The target is Peptidase C26 from Bacillota, possibly a single domain of the protein. Its binding site combines helices, a short stretch of strand and loops, and presents both nonpolar and charged side chains.

Target sequence: MTGGHDVSPALYGETPIEACGACCPARDAMEKKLLALALERDMPVLGICRGIQFLNAALGGTLYQDLPQQRPSRIEHHQKPPYDIPVHKVTIVEKTPLAELLQVPVLAVNSYHHQAVKELSPQLTAMAYSEDGLVEAVYMKEKPFVWGVQWHPEFSWKTEESSRKILEQFVKAAKK

Starting minibinder, 75 residues: QEELDEDEEEIMAILFKLFDALKELEEEEDEKMADKFYELIDELREKMGNDFAIAAMLAAASTFDDFFEKFIKKR

Predicted starting complex, target first:
């Protein structure tokens, strides 16, 4: 789970800082084309962890390239194993699809990332915030299902009803 | 509140197997897990069509960067 390719800072108009991890511009370019296709066809999109970061950057937002260096916090965003247990809380924004789905004002989530949304794309709307103010979930208002979440529902779906509900909604959006 | 119908439950089961397979891939042989991953994607394609298979692959890849890039060349 550690490592992998960070979203290229060039995608959001920045120069990589030293703490930015390895990037793959070819992957960023291919995923940008796939995202454009998905949006054109109203395909469901669920960006998980890196996926919310890519979604935001590709649509005109920016990222913190490294949270420990650029936005120190007491909140742990890069948990140690086990990765499926909650380690911090997010506040769910009222009158968003996530609020309607989960019907709770606050949710405990797992967290395993060192980058995060900095400036939110004007095409996205926040659905959740961490206690230290990071955007943790987003959606596109004009699409049937284009969501991003910063935590990992795919790791916790066996024990967390909220994680299962998010994944179920993705499947339902695909069935039409 | 919406309940899953039988088809949706079946699709969810396949999707969960896909995520479980990806967790195992970080520690196992490429050929065996790549075949399992693509079998599950093909199963989703048969049940939901090409668009959902692509959407599921994209969602899975966003959480397992190295796997998606490593194995996409084989397909």
């Amino acid at each position: 789970m550690t490592g992998g390719h960070d979203v290229s800072p060039a995608l959001y108009g920045e120069t990589p800082i030293e703490a930015c991890g390895a990037c793959c511009p070819a992957r960023d370019a291919m995923e940008k084309k796939l995202l454009a296709l998905a949006l054109e066809r109203d395909m469901p999109v669920l960006g998980i962890c890196r996926g919310i970061q890519f979604l935001n950057a590709a649509l005109g937002g920016t990222l913190y390239q490294d949270l420990p260096q650029q936005r120190p916090s007491r909140i742990e965003h890069h948990q140690k194993p086990p990765y499926d247990i909650p380690v911090h809380k997010v506040t769910i924004v009222e009158k968003t699809p996530l609020a309607e789905l989960l019907q709770v004002p606050v949710l405990a989530v797992n967290s395993y990332h060192h980058q995060a949304v900095k400036e939110l794309s004007p095409q996205l709307t926040a659905m959740a915030y961490s206690e230290d103010g990071l955007v943790e979930a987003v959606y596109m208002k004009e699409k049937p299902f284009v969501w991003g979440v910063q935590w990992h529902p795919e790791f916790s779906w066996k024990t967390e009803e909220s994680s299962r509900k998010i994944l179920e909604q993705f499947v339902k959006a695909a069935k039409k | 509140q919406e309940e899953l119908d039988e088809d949706e439950e079946e699709i969810m089961a396949i999707l969960f197997k896909l995520f479980d397979a990806l967790k195992e891939l970080e520690e196992e042989e490429d050929e065996k897990m790549a075949d399992k991953f693509y079998e599950l994607i093909d199963e989703l394609r048969e049940k939901m069509g090409n668009d959902f298979a692509i959407a599921a692959m994209l969602a899975a890849a966003s959480t397992f960067d190295d796997f998606f890039e490593k194995f996409i060349k084989k397909r």

Every structure and outcome here is computed, and none comes from a binding measurement. Each mutant is compared with the current lead, initially the starting design, and its swaps are kept only if it takes over. Residues belong to the binder unless marked as the target's.

What happens with E to Y at position 8 and F to E at position 64?

Prediction: The pair is expected to hurt. E8, in helix 1, lies against target K172 and K175, so tyrosine may forfeit a useful charge attraction. Loop residue F64 has no stable contact. The mutant cannot be placed reliably, leaving the cause open.

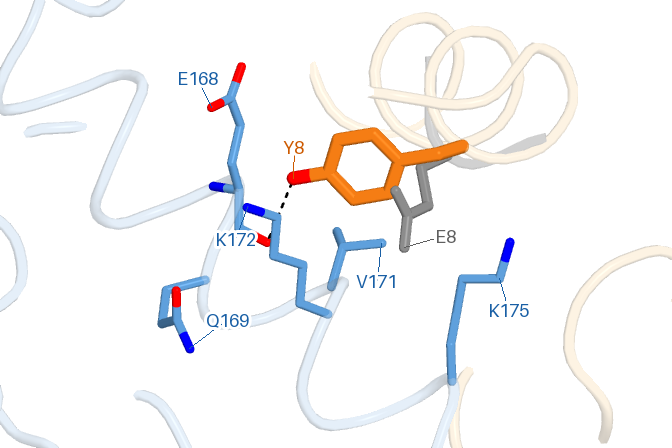
E to Y at position 8 near target K172 and K175, with the old side chain gray, the new one orange and target residues blue. Dashes in these pictures mark polar contacts in a single prediction; only those that persist from model to model count as bonds in the text.

How does E to V at position 26 fare with A to W at position 59?

Prediction: Binding is far less likely, by the model. E26 makes no lasting contact, whereas A59 in helix 3 rests on target F170. Tryptophan may be too bulky there, though no dependable structure confirms it.

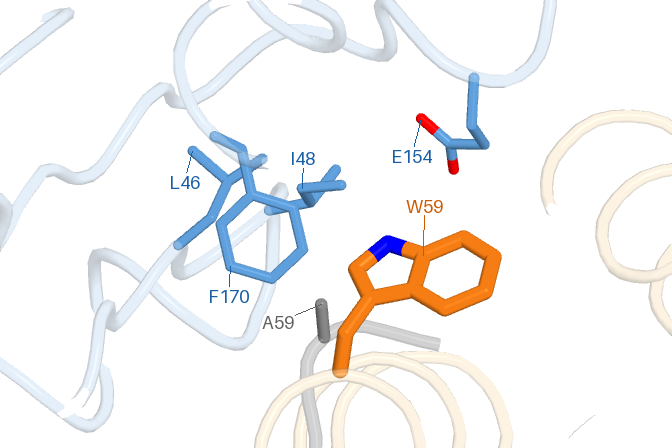
A to W at position 59, overlaid on the earlier pose near target I48 and F170.

What about E to V at position 8 and M to A at position 48?

Prediction: These swaps are expected to hurt badly. E8 and helix 2's M48 both touch target K175, and M48 also meets target A174. Shorter, uncharged side chains may lose these contacts, but the new arrangement is uncertain.

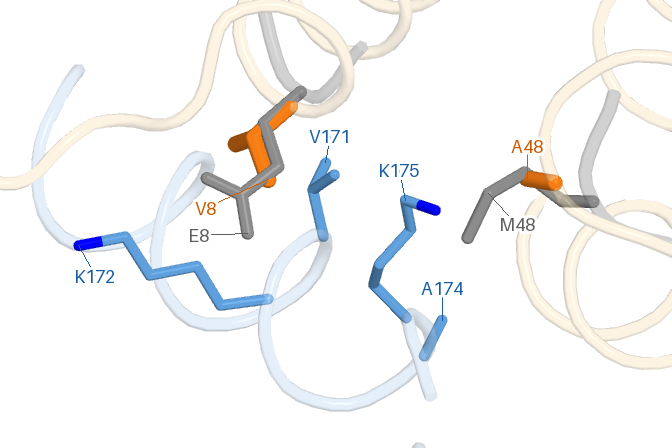
E to V at position 8 and M to A at position 48, near target A174 and K175.

What follows from I to W at position 11 and I to F at position 72?

Prediction: The model finds this mutant less likely to bind. I11 contacts target V171, and I72 in helix 4 contacts target M30. Aromatic rings may fit poorly at either spot, although their placement is unresolved.

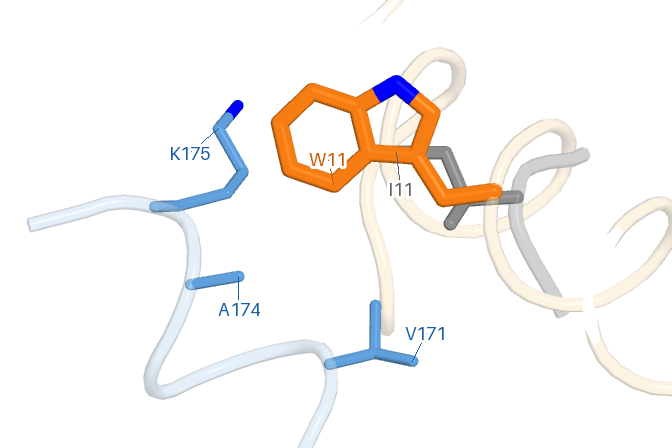
I to W at position 11, near target V171 and A174.

How do K to E at position 23, I to L at position 54 and E to R at position 69 combine?

Prediction: Together they are expected to hurt. K23 grazes target F155, I54 rests on target M43, and E69 brushes target H5. Two charges reverse, but without a trustworthy mutant structure the contacts do not explain the loss.

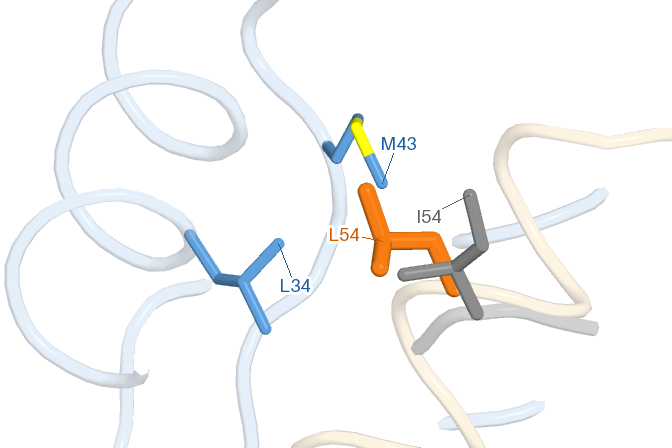
I to L at position 54, near target L34 and M43.

What comes of A to V at position 59 and E to S at position 69?

Prediction: Binding becomes less likely, by the model. The mutant's position is unclear, but a larger residue again replaces A59 against target F170, suggesting tight space. The serine could also contribute.

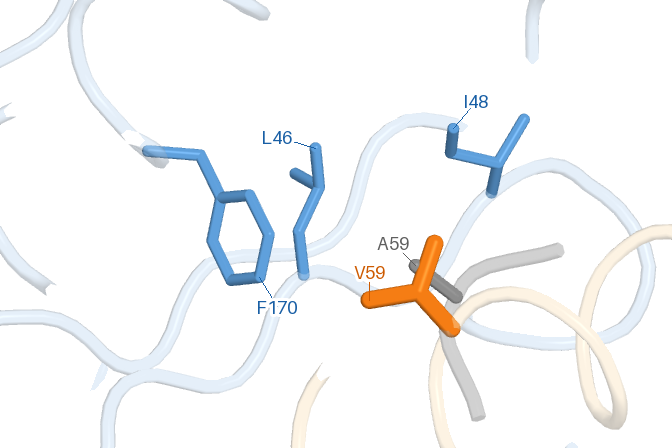
A to V at position 59, near target L46, I48 and F170.

What is the effect of L to M at position 15 and D to E at position 65?

Prediction: The change is expected to hurt. L15 only skims target F170 and V171. Loop residue D65 touches target G4 and has a backbone hydrogen bond with target R27. Longer glutamate might disturb that fit, though the new contacts are unknown.

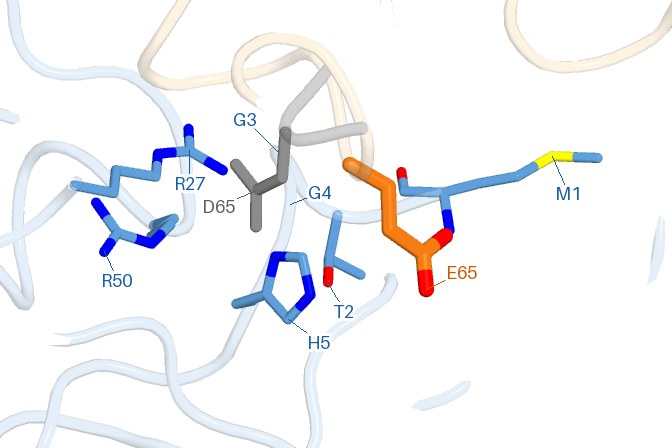
D to E at position 65, near target G4 and R27.

And D to R at position 7 with T to V at position 63?

Prediction: By the model, this mutant is much less likely to bind. D7 lightly touches target K175, while T63 in helix 3 hydrogen-bonds to target H152 and E154. Valine lacks the necessary hydroxyl, and arginine may repel the lysine. No reliable structure separates these explanations.

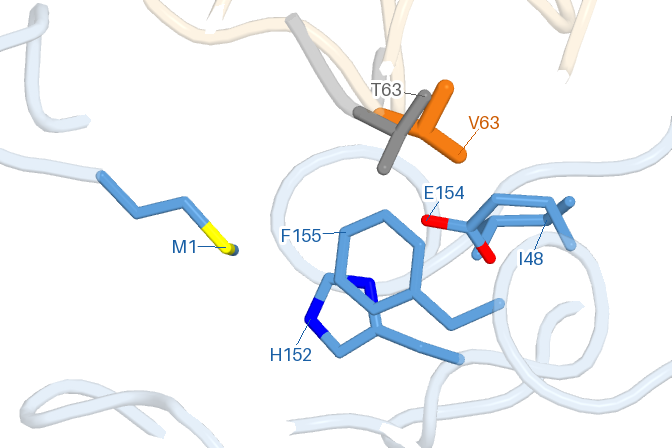
T to V at position 63, near target H152 and E154.

What do Q to S at position 1 and L to M at position 58 do?

Prediction: They are expected to help, and this mutant becomes the current lead. Neither old residue holds a steady contact. S1 now has a backbone hydrogen bond with target K172, and M58 reaches target L34 and A38, plausibly because flexible methionine adapts to that nonpolar patch. F64 adds a backbone hydrogen bond with target R27. Either swap could account for the gain.

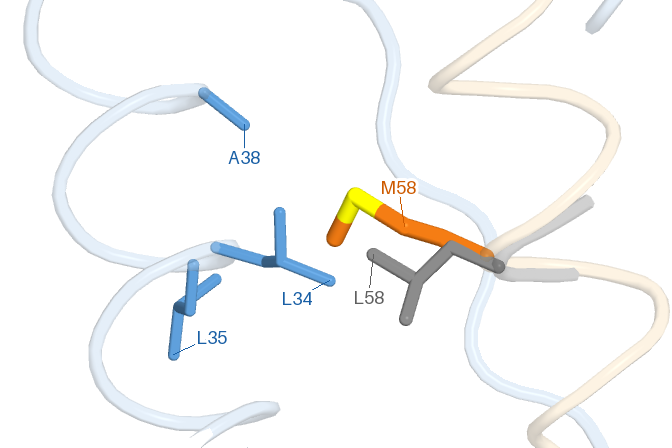
L to M at position 58, near target L34 and A38.

How does D to N at position 51 fare with T to P at position 63?

Prediction: The model makes binding far less likely. Neutral asparagine cannot keep D51's salt bridge to target R41. Proline removes the hydroxyl that bonds to target E154 and may distort helix 3. Both are plausible causes, with the mutant's placement uncertain.

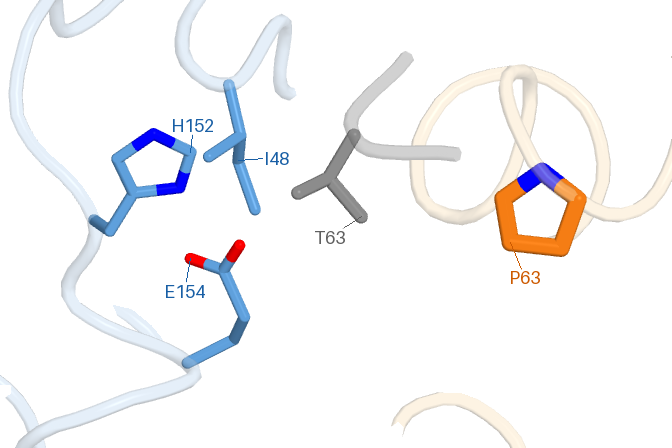
T to P at position 63, overlaid on the earlier pose near target I48 and E154.

What about I to V at position 11, F to V at position 16 and I to L at position 54?

Prediction: This mutant is more likely to bind, by the model, and takes over as the current lead. V11 retains target V171. V16 keeps target W157 but gives up target R164 and L167. L54 touches target L34 as well as M43. Elsewhere, L15 settles onto target F170 and F52 onto target P44, so smaller side chains may let the helices seat better. L54 also appeared in a losing mutant, a reason not to judge it alone.

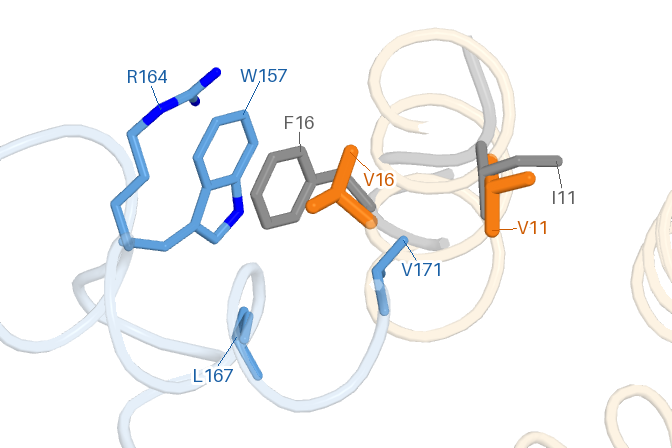
F to V at position 16 and I to V at position 11, near target W157 and V171.

What follows from F to N at position 19 and F to T at position 68?

Prediction: The pair is expected to hurt severely. F19 lies against target I48 and E154, and F68 spans target C24, A26, R27 and M30. Small polar replacements probably cannot cover these surfaces, though the model settles on no clear complex.

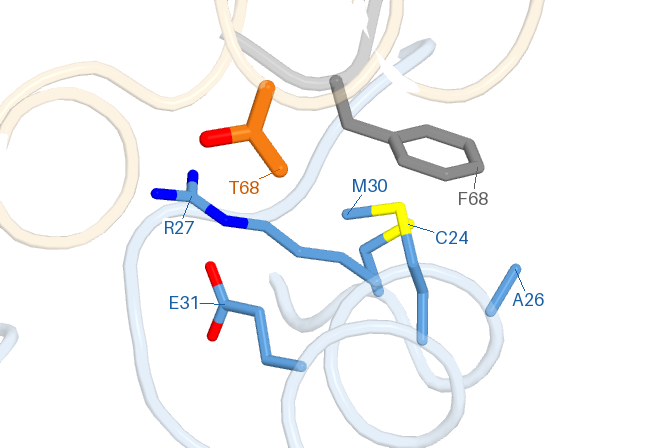
F to T at position 68, overlaid on the earlier pose near target R27 and M30.

How do V to F at position 16, K to E at position 23 and T to I at position 63 combine?

Prediction: Modelled binding is much less likely. I63 still touches target I48 and E154 but loses the hydrogen bonds to target H152 and E154, perhaps leaving polar groups unsatisfied. F16 regains target L167, and position 23 has no stable contact either way. F19, F52 and A59 lose contacts, suggesting a wider shift.

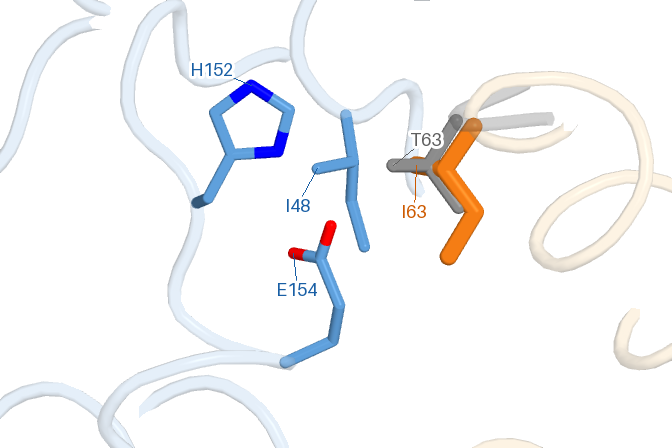
T to I at position 63, near target I48, H152 and E154.

What comes of E to Q at position 3, E to L at position 8 and F to W at position 67?

Prediction: These swaps are expected to hurt greatly. W67 gains contact with target R27 and M30, while L8 trades target K175 for K172. Position 3, E2 and L4 all lose their hold on target K172. Loosening the binder's acidic N-terminal segment may outweigh the added aromatic contact.

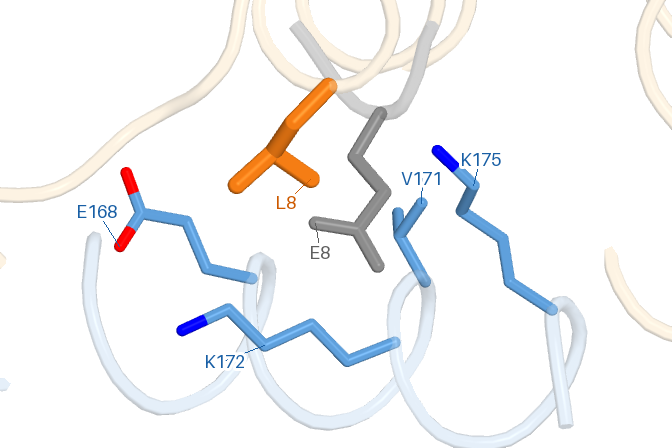
E to L at position 8, near target V171, K172 and K175.

What happens with M to L at position 12 and F to Y at position 68?

Prediction: The pair is expected to help, giving a new current lead. L12 keeps target L167 and V171 but leaves target E168, and Y68 preserves the old ring's contacts. E9 gains a salt bridge to target R164, so the benefit may be indirect.

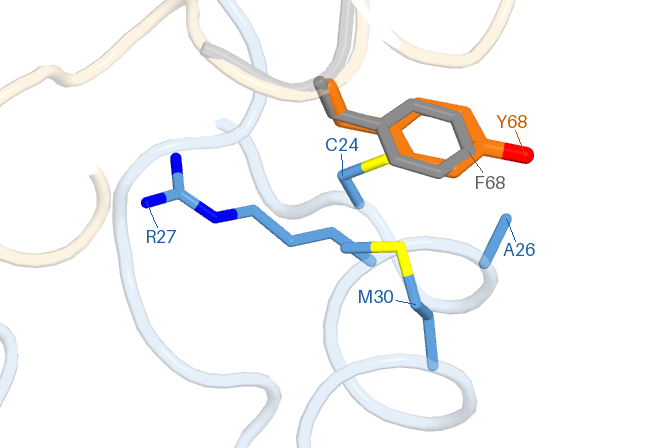
F to Y at position 68, near target C24, A26, R27 and M30.

And V to F at position 16 with S to E at position 62?

Prediction: Binding is far less likely, by the model. S62 hydrogen-bonds to the backbone of target I48. E62 instead forms a salt bridge with target R50 but sits near target E31, where repulsion may offset the gain. F16 adds target R164 and L167, while E9 loses its salt bridge. Either swap may be responsible.

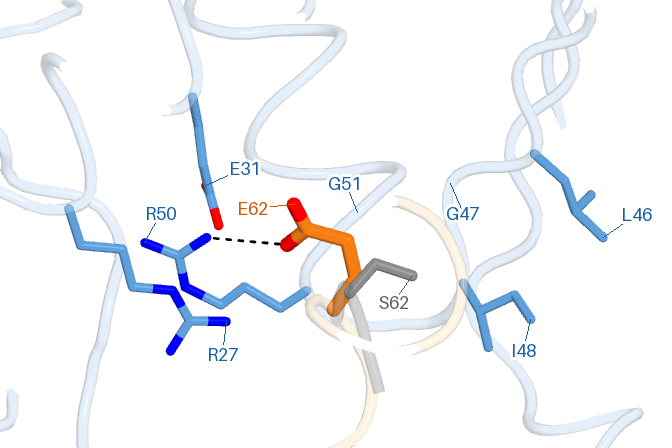
S to E at position 62, near target E31, I48 and R50.

The best design carries S1, V11, L12, V16, L54, M58 and Y68, and is predicted to be far more likely to bind than the start.

Final sequence: SEELDEDEEEVLAILVKLFDALKELEEEEDEKMADKFYELIDELREKMGNDFALAAMMAAASTFDDFYEKFIKKR

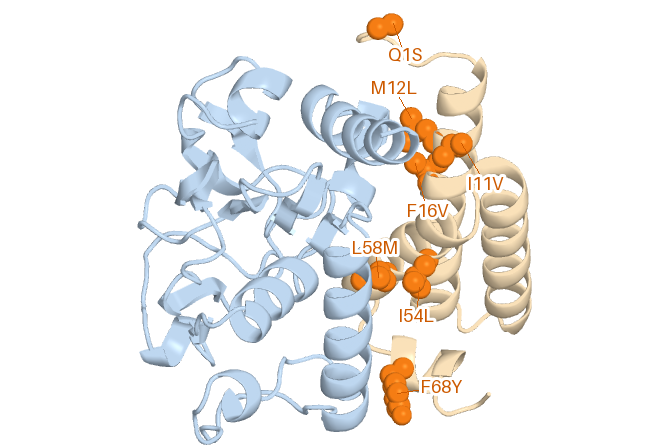
The final complex, with the target pale blue, the binder pale orange and changed side chains as orange spheres.

The predictions favor a closely fitted nonpolar core. Modest aliphatic residues at 11, 12, 15 and 16 meet target W157, L167, F170 and V171. F52 and small A55 and A59 cover target F170, while L54 meets target M43 and M58 reaches target L34 and A38. Aromatic rings are favored at 19 and 68.

Around this core, they favor hydroxyl side chains at 62 and 63, acids at 9 and 51 facing target R164 and R41, glutamate at 8, and backbone hydrogen bonds with target R27 and K172. They argue against added bulk at 11, 16 or 59, charge at 62, and removal of the hydroxyl at 63. Because every mutant combines swaps, each single-position preference remains an inference.